User: The target is bacterial ribosome-binding factor A.

Target sequence: MASIRCERVSTLLQKEIGEILLKGLRDPRIGFVTVTGVEVTKDMRSAKVFVSILGDALVKKETMEALHHARPYIQNQLGTRIRLRFMPILHFYLDESGERGARIESLIQKLHLETK

Starting minibinder: DDDDDDDDDGDDDDRRMRVRFMNRMARKLIRYLRRNGVRGRELREAALEQLRFPFRFFPKAFRRFLRNFDRLLAAQ

This is the structural model for those sequences.
């Protein structure tokens, strides 16, 4: 359950992780990735990082694998950017709500049905 | 494409670096949309709408990125 401190840490992590991803991971298989939310656990020892990914199921799978592989790098980069007494361990999850990218996905589907 | 930058003053280094990363991310998105048949005005509007959210924490850099966006679109 989030407290005010947890919410502040979640917002800070969302911004900083977003900037690290903005700089880009060098894996060319990584699709368009957006951090949509961060949830820090009550004990502040771990953080769920939710991402949305544009692309088909294969692109999403490969991007998630690349993010999991890059986790030590991302953890290390966070350590240079912010000072927390305990840095939460990051866990990446695909945001399947569809809220981000829904317009693009709908547009592409419509165009494919029109064959143009 | 237009990633090289002349830093005469050095006082905007973070903003200019963020704009470079924004350009790279935008090129990925544009390429993806074009591969899927999105063209013209729809491409421009969809791309900008999609980019507002990830860039929301850097409004000054985003504003500078927008100045070059149409040129970036034409280059892709």
């Amino acid at each position: 359950m989030a407290s005010i401190r947890c919410e502040r840490v979640s917002t800070l992590l969302q911004k900083e992780i977003g900037e690290i991803l903005l700089k880009g991971l060098r894996d060319p298989r990584i699709g368009f990735v957006t951090v949509t939310g961060v949830e820090v656990t009550k004990d502040m020892r771990s953080a769920k990082v939710f991402v949305s990914i544009l692309g088909d199921a294969l692109v999403k799978k490969e991007t998630m694998e690349a993010l999991h592989h890059a986790r030590p790098y991302i953890q290390n980069q966070l350590g240079t950017r912010i000072r927390l007494r305990f840095m939460p361990i990051l866990h990446f999850y695909l945001d399947e709500s569809g809220e981000r990218g829904a317009r693009i996905e709908s547009l592409i589907q419509k165009l494919h049905l029109e064959t143009k | 494409d237009d990633d090289d930058d002349d830093d005469d003053d050095g006082d905007d280094d973070d903003r200019r670096m963020r704009v470079r990363f924004m350009n790279r991310m935008a090129r990925k998105l544009i390429r993806y949309l074009r591969r899927n048949g999105v063209r013209g005005r729809e491409l421009r509007e969809a791309a900008l709408e999609q980019l507002r959210f990830p860039f929301r924490f850097f409004p000054k850099a985003f504003r500078r990125f927008l100045r070059n966006f149409d040129r970036l679109l034409a280059a892709q």

All structures and changes in binding discussed here are predicted, not measured.

Would you expect D to A at position 6 to help this binder engage the target?

Model: No, predicted engagement seems unaffected. In the binder's first helix, neither D6 nor A6 keeps a steady contact with the target, so the starting sequence remains the working design.

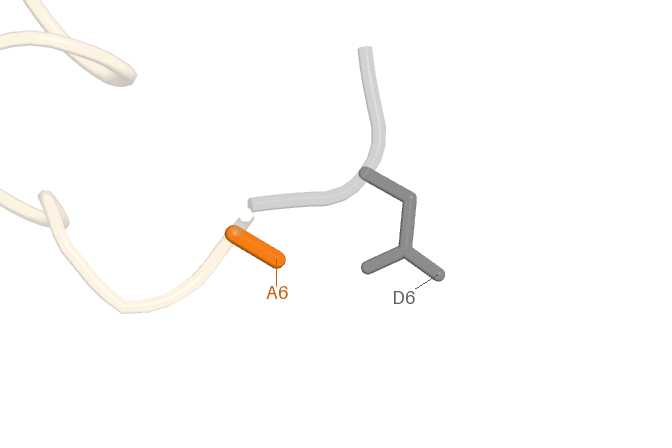
D to A at position 6, with the old binder overlaid on the new pose, the old side chain gray and the new orange; target residues, otherwise blue, are too distant to appear. Only one of the repeated predictions is pictured each time, with dashes for its possible hydrogen bonds; the text goes by what most predictions agree on, which may be fewer bonds.

User: Does P to K at position 54 reduce the binder's affinity?

Model: No, it raises predicted affinity. In the third helix, P54 rests against target T34. K54 keeps that contact, reaches target F32 and hydrogen bonds to the backbone of target V33. Binder R56 also gains a bond to the target's V35 backbone, though binder E45 loses its salt bridge to target R103. Proline has a constrained backbone with no amide hydrogen, so replacing it may improve the fit along this target strand. K54 joins the working design.

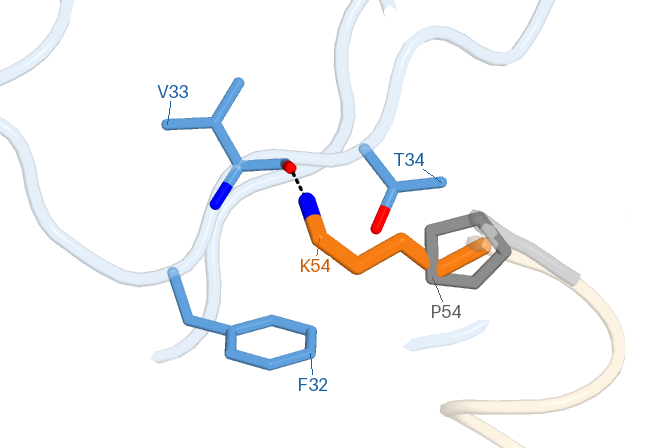
P to K at position 54, with target F32, V33 and T34.

User: Does Y to F at position 32 render the binder less effective?

Model: No, it should be about equally effective. Either ring on the second helix lies against target L54, G55 and I108, suggesting that the hydroxyl adds little. The working design keeps Y32.

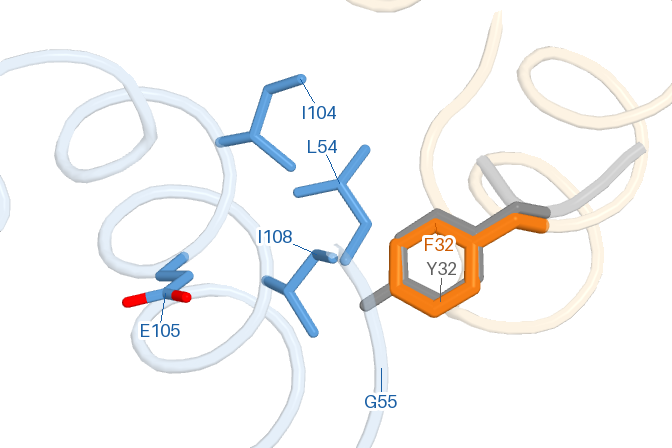
Y to F at position 32, with target L54, G55 and I108.

User: Rate M to F at position 22: helps, hurts, or neutral?

Model: Neutral, as modelled. This second-helix residue goes from grazing target L22 to sitting against it, but binder R18 loses its salt bridge to target E19. Binder D13 pairs with target K15 while approaching the like charges of target E16 and E19. These effects may cancel, and M22 stays.

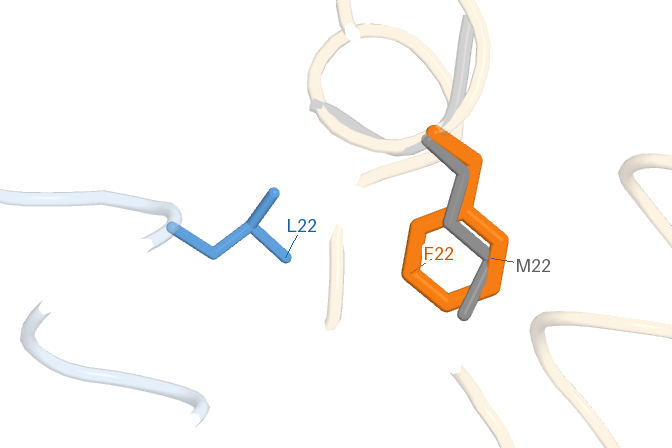
M to F at position 22, beside target L22.

User: Would you expect R to V at position 24, K to R at 28, L to T at 33 and V to T at 38 to help together?

Model: No, they should greatly hinder engagement. In the working design, R24 bonds to the target's K23 backbone, K28 brushes target I30 and G31, and L33 and V38 face the target's I104, L107, I108 and L111. Polar threonines may suit that hydrophobic surface poorly, but the mutant cannot be placed reliably, so the cause is uncertain. None is kept.

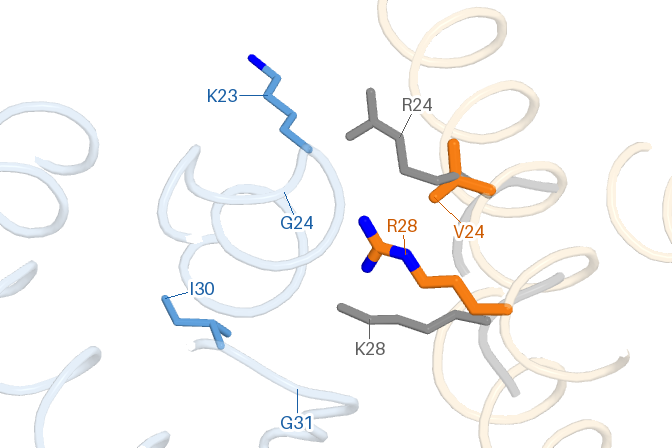
K to R at position 28 and R to V at 24, overlaid on the earlier pose with target K23, G24, I30 and G31.

User: Does R to Y at position 56 reduce affinity?

Model: Yes, predicted affinity falls. From the loop after the third helix, R56 hydrogen bonds to target Q14 and the backbone of target V35, whereas tyrosine finds no lasting contact. Arginine's reach and hydrogen-bond donors probably suit this site, and it stays.

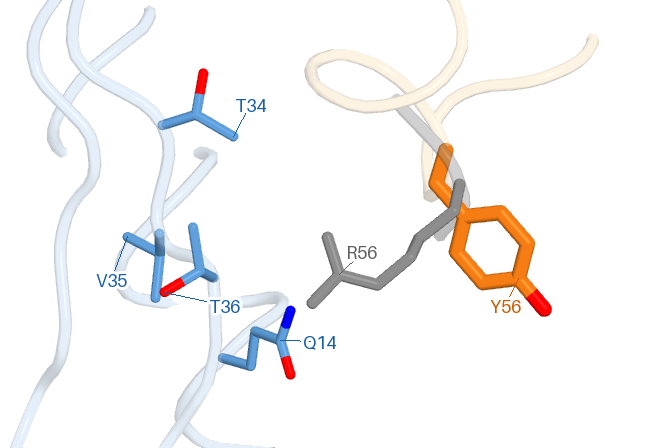
R to Y at position 56, with target Q14, T34, V35 and T36.

User: Do R to L at position 18, R to Q at 24, L to R at 51 and F to H at 57 render the binder less effective?

Model: Yes, far less effective by prediction. Beforehand, binder R18 pairs with target E19, R24 bonds to the target's K23 backbone, L51 meets target F32, and F57 lies along target Q14 and K15. No dependable pose emerges afterward. Removing a salt bridge and putting charge into a hydrophobic contact are plausible costs, but this mutant cannot separate them. It is dropped.

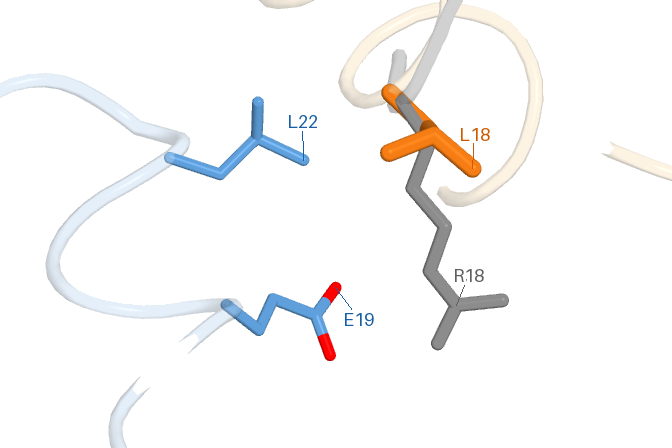
R to L at position 18, overlaid on the earlier pose with target E19 and L22.

User: How do you rate F to H at position 21, K to E at 54, R to F at 56 and F to W at 57?

Model: They hurt predicted binding badly. Binder H21 still meets target L22 and K23, and W57 adds target T11 to its neighbours. E54 bonds to target T34 but gives up target F32 and the V33 backbone, while F56 loses arginine's hydrogen bonds. Elsewhere, binder M25 reaches target L22 and binder Q50 bonds to target T34. The losses at 54 and 56 fit the earlier single mutants, though their shares here are unknown. The working design stands.

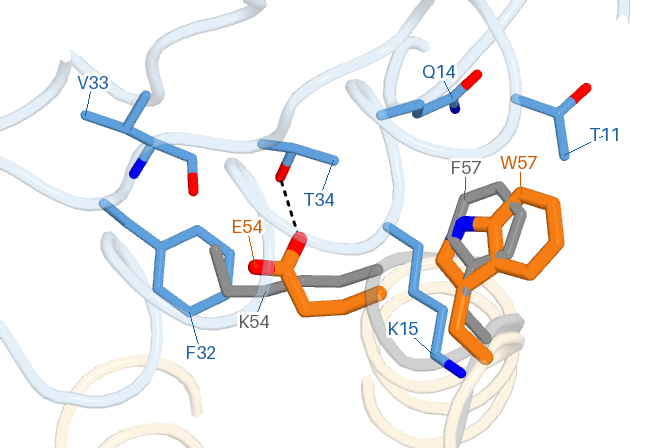
K to E at position 54 and F to W at 57, with target T11, Q14, K15, F32, V33 and T34.

User: Would you expect R to N at position 18 to help?

Model: No, it should hinder engagement. On the second helix, R18 forms a salt bridge with target E19 and leans on target L22. Asparagine holds neither, presumably because it is short and uncharged. R18 stays.

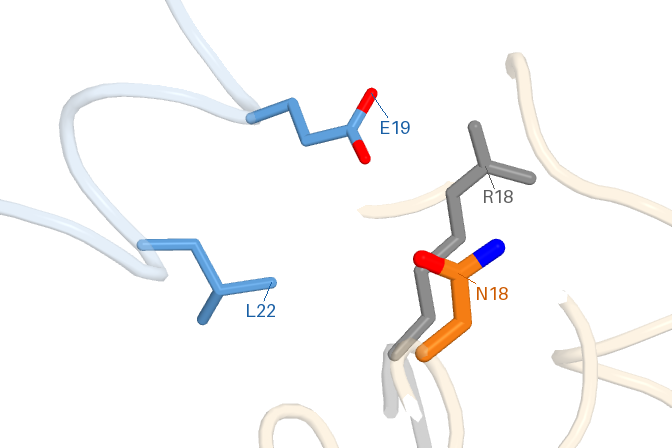
R to N at position 18, with target E19 and L22.

User: Do N to M at position 36, Q to F at 50, F to Q at 53 and F to H at 58 reduce affinity?

Model: Yes, computed affinity drops sharply. Binder M36 keeps target I108 but loses a bond to H112, and F50 trades target R100 for L107. Q53 leaves target T34, T36 and R100 for the backbone of G101 and A102, while H58 bonds to the target's K15 backbone. The whole binder shifts, gaining contact with target R26 and P28 but losing the salt bridge to target E19. No single mutation can be blamed, and none is kept.

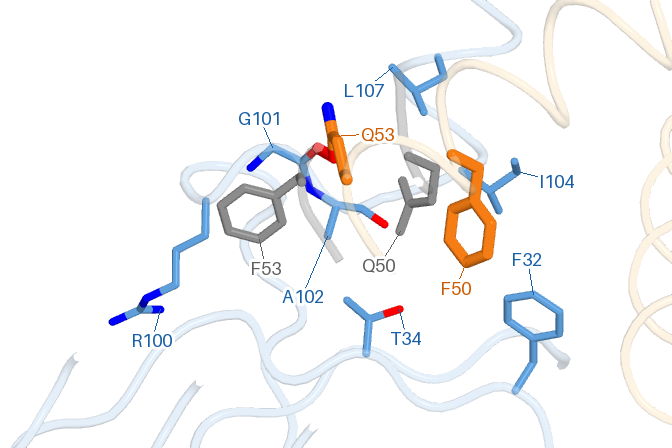
Q to F at position 50 and F to Q at 53, with target F32, T34, R100, G101 and I104.

User: Does F to L at position 57 make the binder less effective?

Model: Yes, it is expected to bind less well. The ring of loop residue F57 lies along target Q14 and K15, while leucine only grazes Q14. Binder R56 also loses its bond to Q14, so the ring may help position its neighbour. F57 stays.

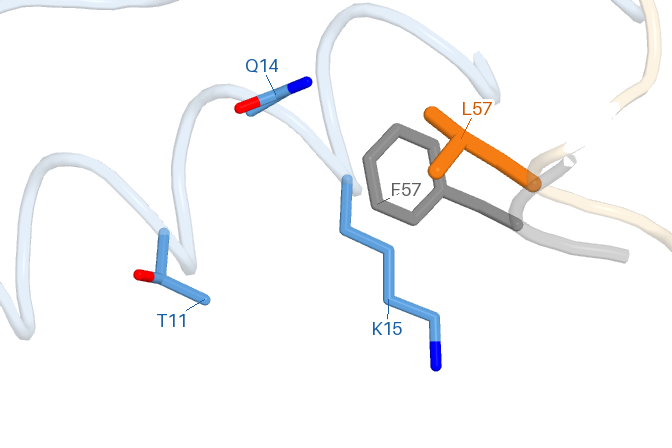
F to L at position 57, with target T11, Q14 and K15.

User: Rate F to L at position 21, Y to F at 32, E to Q at 42 and A to L at 46: helps, hurts, or neutral?

Model: The set helps predicted binding. Binder L21 retains target L22 and K23, binder F32 retains target L54, G55 and I108, and Q42 retains target L107. On the third helix, A46 scarcely reaches target I104, whereas L46 settles against it and target R103. Binder E49 moves its packing from target R103 to R100. Leucine may fill spare room, but only the mutation at 32 has been seen alone, and it is neutral. All four enter the working design.

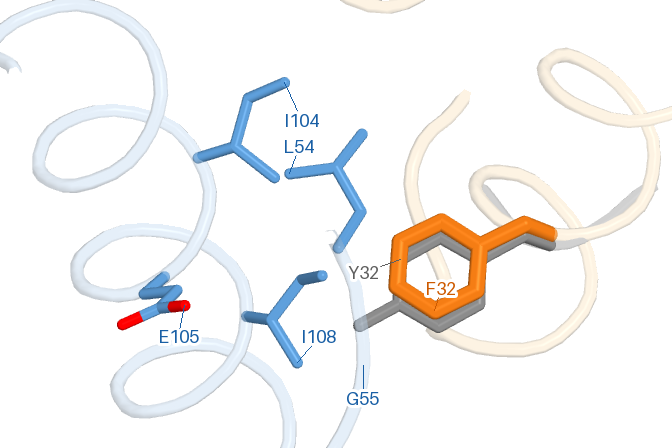
Y to F at position 32, with target L54, G55, I104 and I108.

User: Would you expect G to A at position 10 to help?

Model: No, modelled engagement is about the same. Neither residue in this binder loop holds on to the target, and binder L46 loses touch with target R103 at no evident cost. G10 stays.

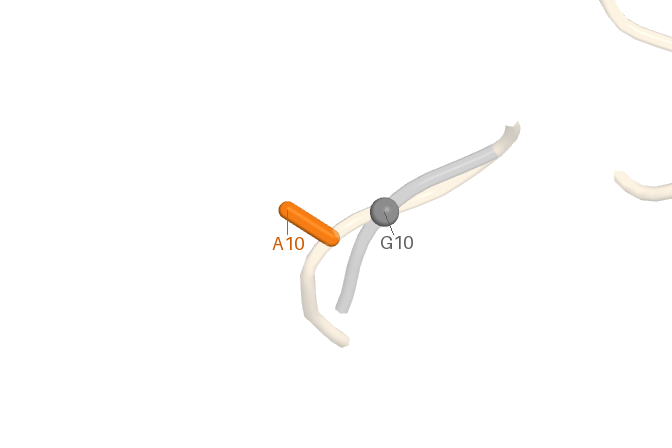
G to A at position 10, with no target residue near enough to draw.

User: Does F to L at position 53 reduce affinity?

Model: Yes, it greatly reduces predicted affinity. From the third helix, F53 spans target T34, T36 and R100. Leucine keeps T34 and R100 but misses T36, while binder M25 gains contact with target F32. A broad, flat ring probably covers this strand surface better than a branched chain. F53 stays.

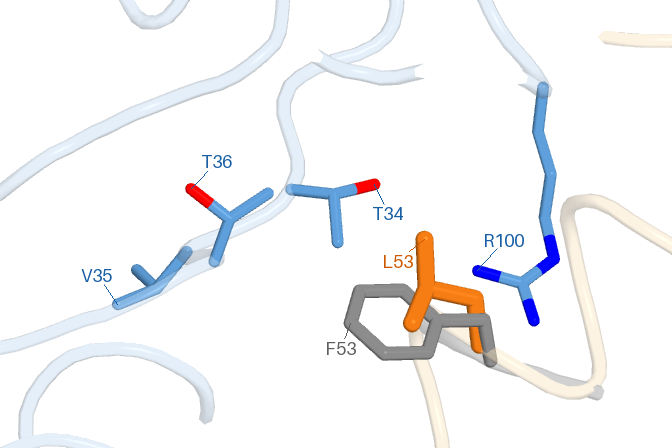
F to L at position 53, with target T34, V35, T36 and R100.

User: Does M to Q at position 25 render the binder less effective?

Model: No, it is predicted to be more effective. Both side chains reach from the second helix to target L22, and binder L46 loses contact with target R103. Glutamine is more polar at a similar length, but the contacts do not explain the gain. Q25 is carried forward.

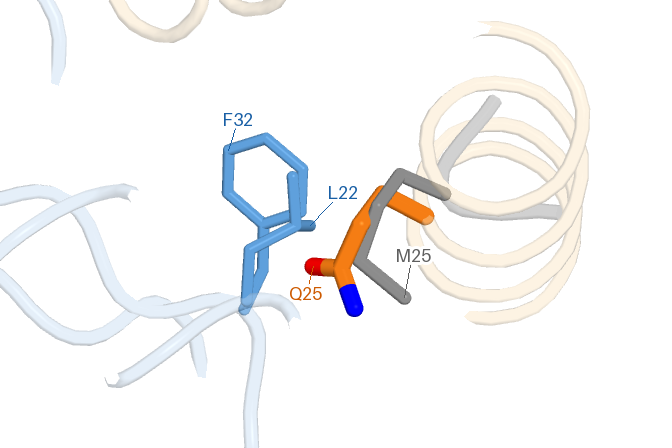
M to Q at position 25, with target L22 and F32.

User: How do you rate F to R at position 32, G to F at 37, Q to L at 50 and R to L at 56?

Model: They hurt computed binding severely. In the working design, binder F32 covers target L54, G55 and I108, G37 skims target L111, and Q50 and R56 bond to the target backbone at R100 and V35. The mutant's placement is too uncertain to give new contacts. Charge on a hydrophobic patch, bulk in a loop and lost polar groups could each contribute. The set is discarded.

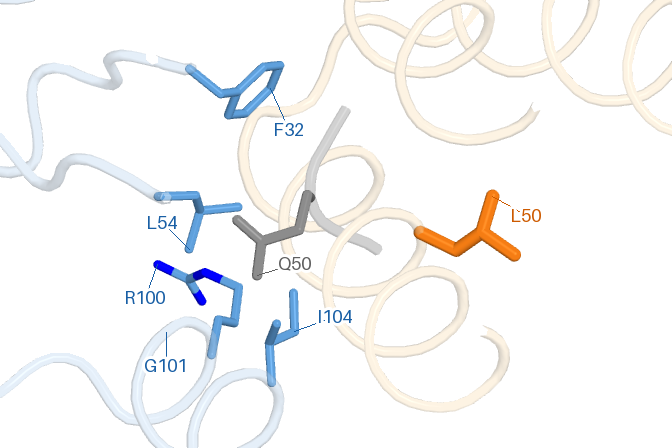
Q to L at position 50, overlaid on the earlier pose with target F32, L54, R100 and I104.

User: Would you expect V to L at position 38, R to K at 56, F to Y at 57 and F to E at 58 to help?

Model: No, these loop mutations should hinder engagement. Binder L38 meets target L111 instead of L107, and Y57 preserves the contacts with target T11, Q14 and K15. K56 lacks arginine's hydrogen bonds and only brushes target Q14, while E58 replaces a ring against target K15 and E19 with a negative charge beside E19. Lost bonds and repulsion are plausible causes, though neither is isolated. None is adopted.

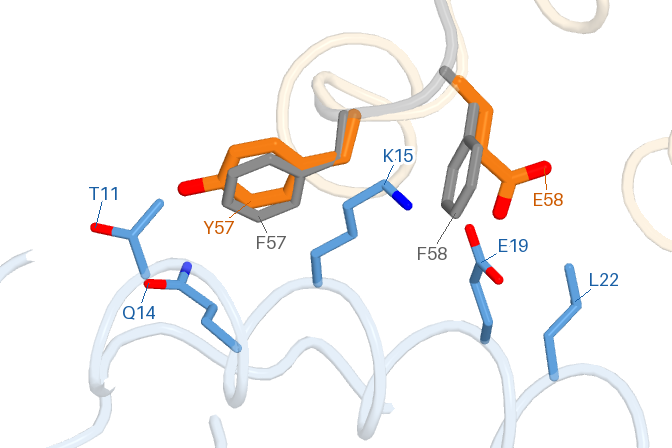
F to Y at position 57 and F to E at 58, with target T11, Q14, K15 and E19.

User: Does L to F at position 29 reduce affinity?

Model: Yes, predicted affinity falls steeply. On the second helix, L29 rests on target F32, and phenylalanine additionally reaches target L54 and I104. Those added contacts do not explain the loss, although the larger ring may crowd the interface. L29 stays.

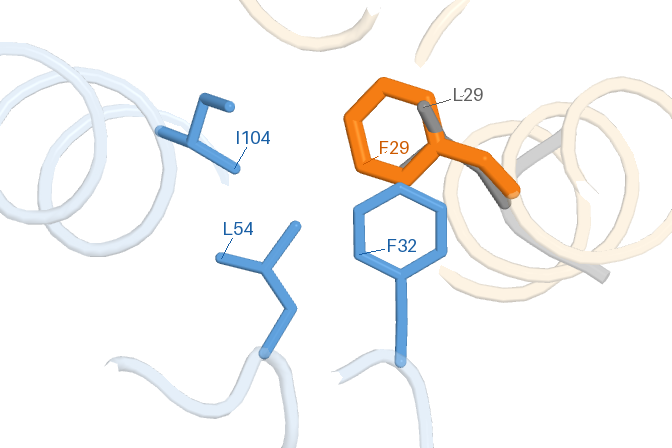
L to F at position 29, with target F32, L54 and I104.

User: Does Q to R at position 25 render the binder less effective?

Model: Yes, much less effective as modelled. Binder Q25 lies against target L22, whereas arginine hydrogen bonds to the backbone of target L21 and L22. Accommodating a longer, charged side chain here may cost more than those bonds return. Q25 stays.

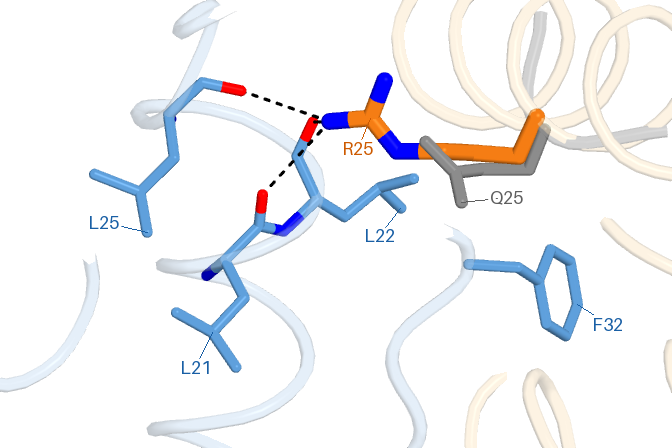
Q to R at position 25, with target L21, L22, L25 and F32.

User: Which design comes out best overall?

Model: It is the working design carrying F to L at position 21, M to Q at 25, Y to F at 32, E to Q at 42, A to L at 46 and P to K at 54. It is predicted to bind far better than the start, with a confidently modelled interface.

Its sequence is: DDDDDDDDDGDDDDRRMRVRLMNRQARKLIRFLRRNGVRGRQLRELALEQLRFKFRFFPKAFRRFLRNFDRLLAAQ

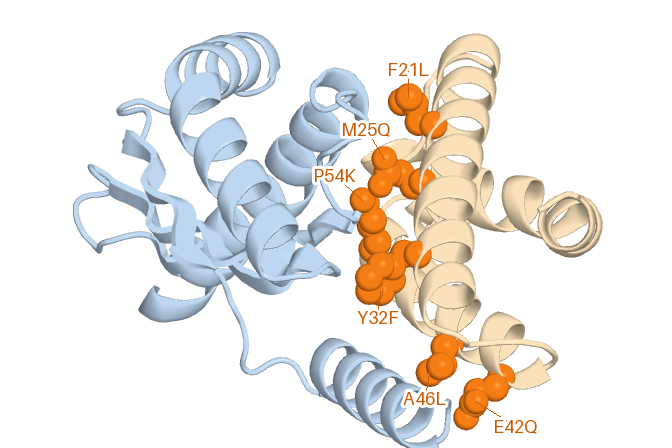
The final complex, with the target pale blue, the binder pale orange and side chains that differ from the start as orange spheres.

User: What does this target want from a binder?

Model: The predictions favor a close fit along the target strand from F32 to T36. The binder supplies an aromatic ring at 53, lysine rather than proline at 54, and arginine at 56 to link the target's V35 backbone with Q14. Against the target helix bearing Q14, K15 and E19, they favor phenylalanine at binder position 57 and a salt-bridging arginine at 18.

Binder position 29 does better with leucine than phenylalanine against target F32, and position 25 does better with glutamine than methionine or arginine beside target L22. Hydrophobic binder residues at 32, 33, 38 and 46 cover target I104, L107 and I108, although their support comes mostly from combined mutations. Either tyrosine or phenylalanine serves at 32, and alanine at 6 or 10 makes little difference.

The predictions argue against shrinking the rings at 53 and 57, giving up the arginines at 18 and 56, or adding bulk at 29 or positive charge at 25. More tentatively, they disfavor an acidic residue facing target E19. Extra contacts alone are a poor guide, since a mutant can touch more of the target and still be predicted to bind far worse.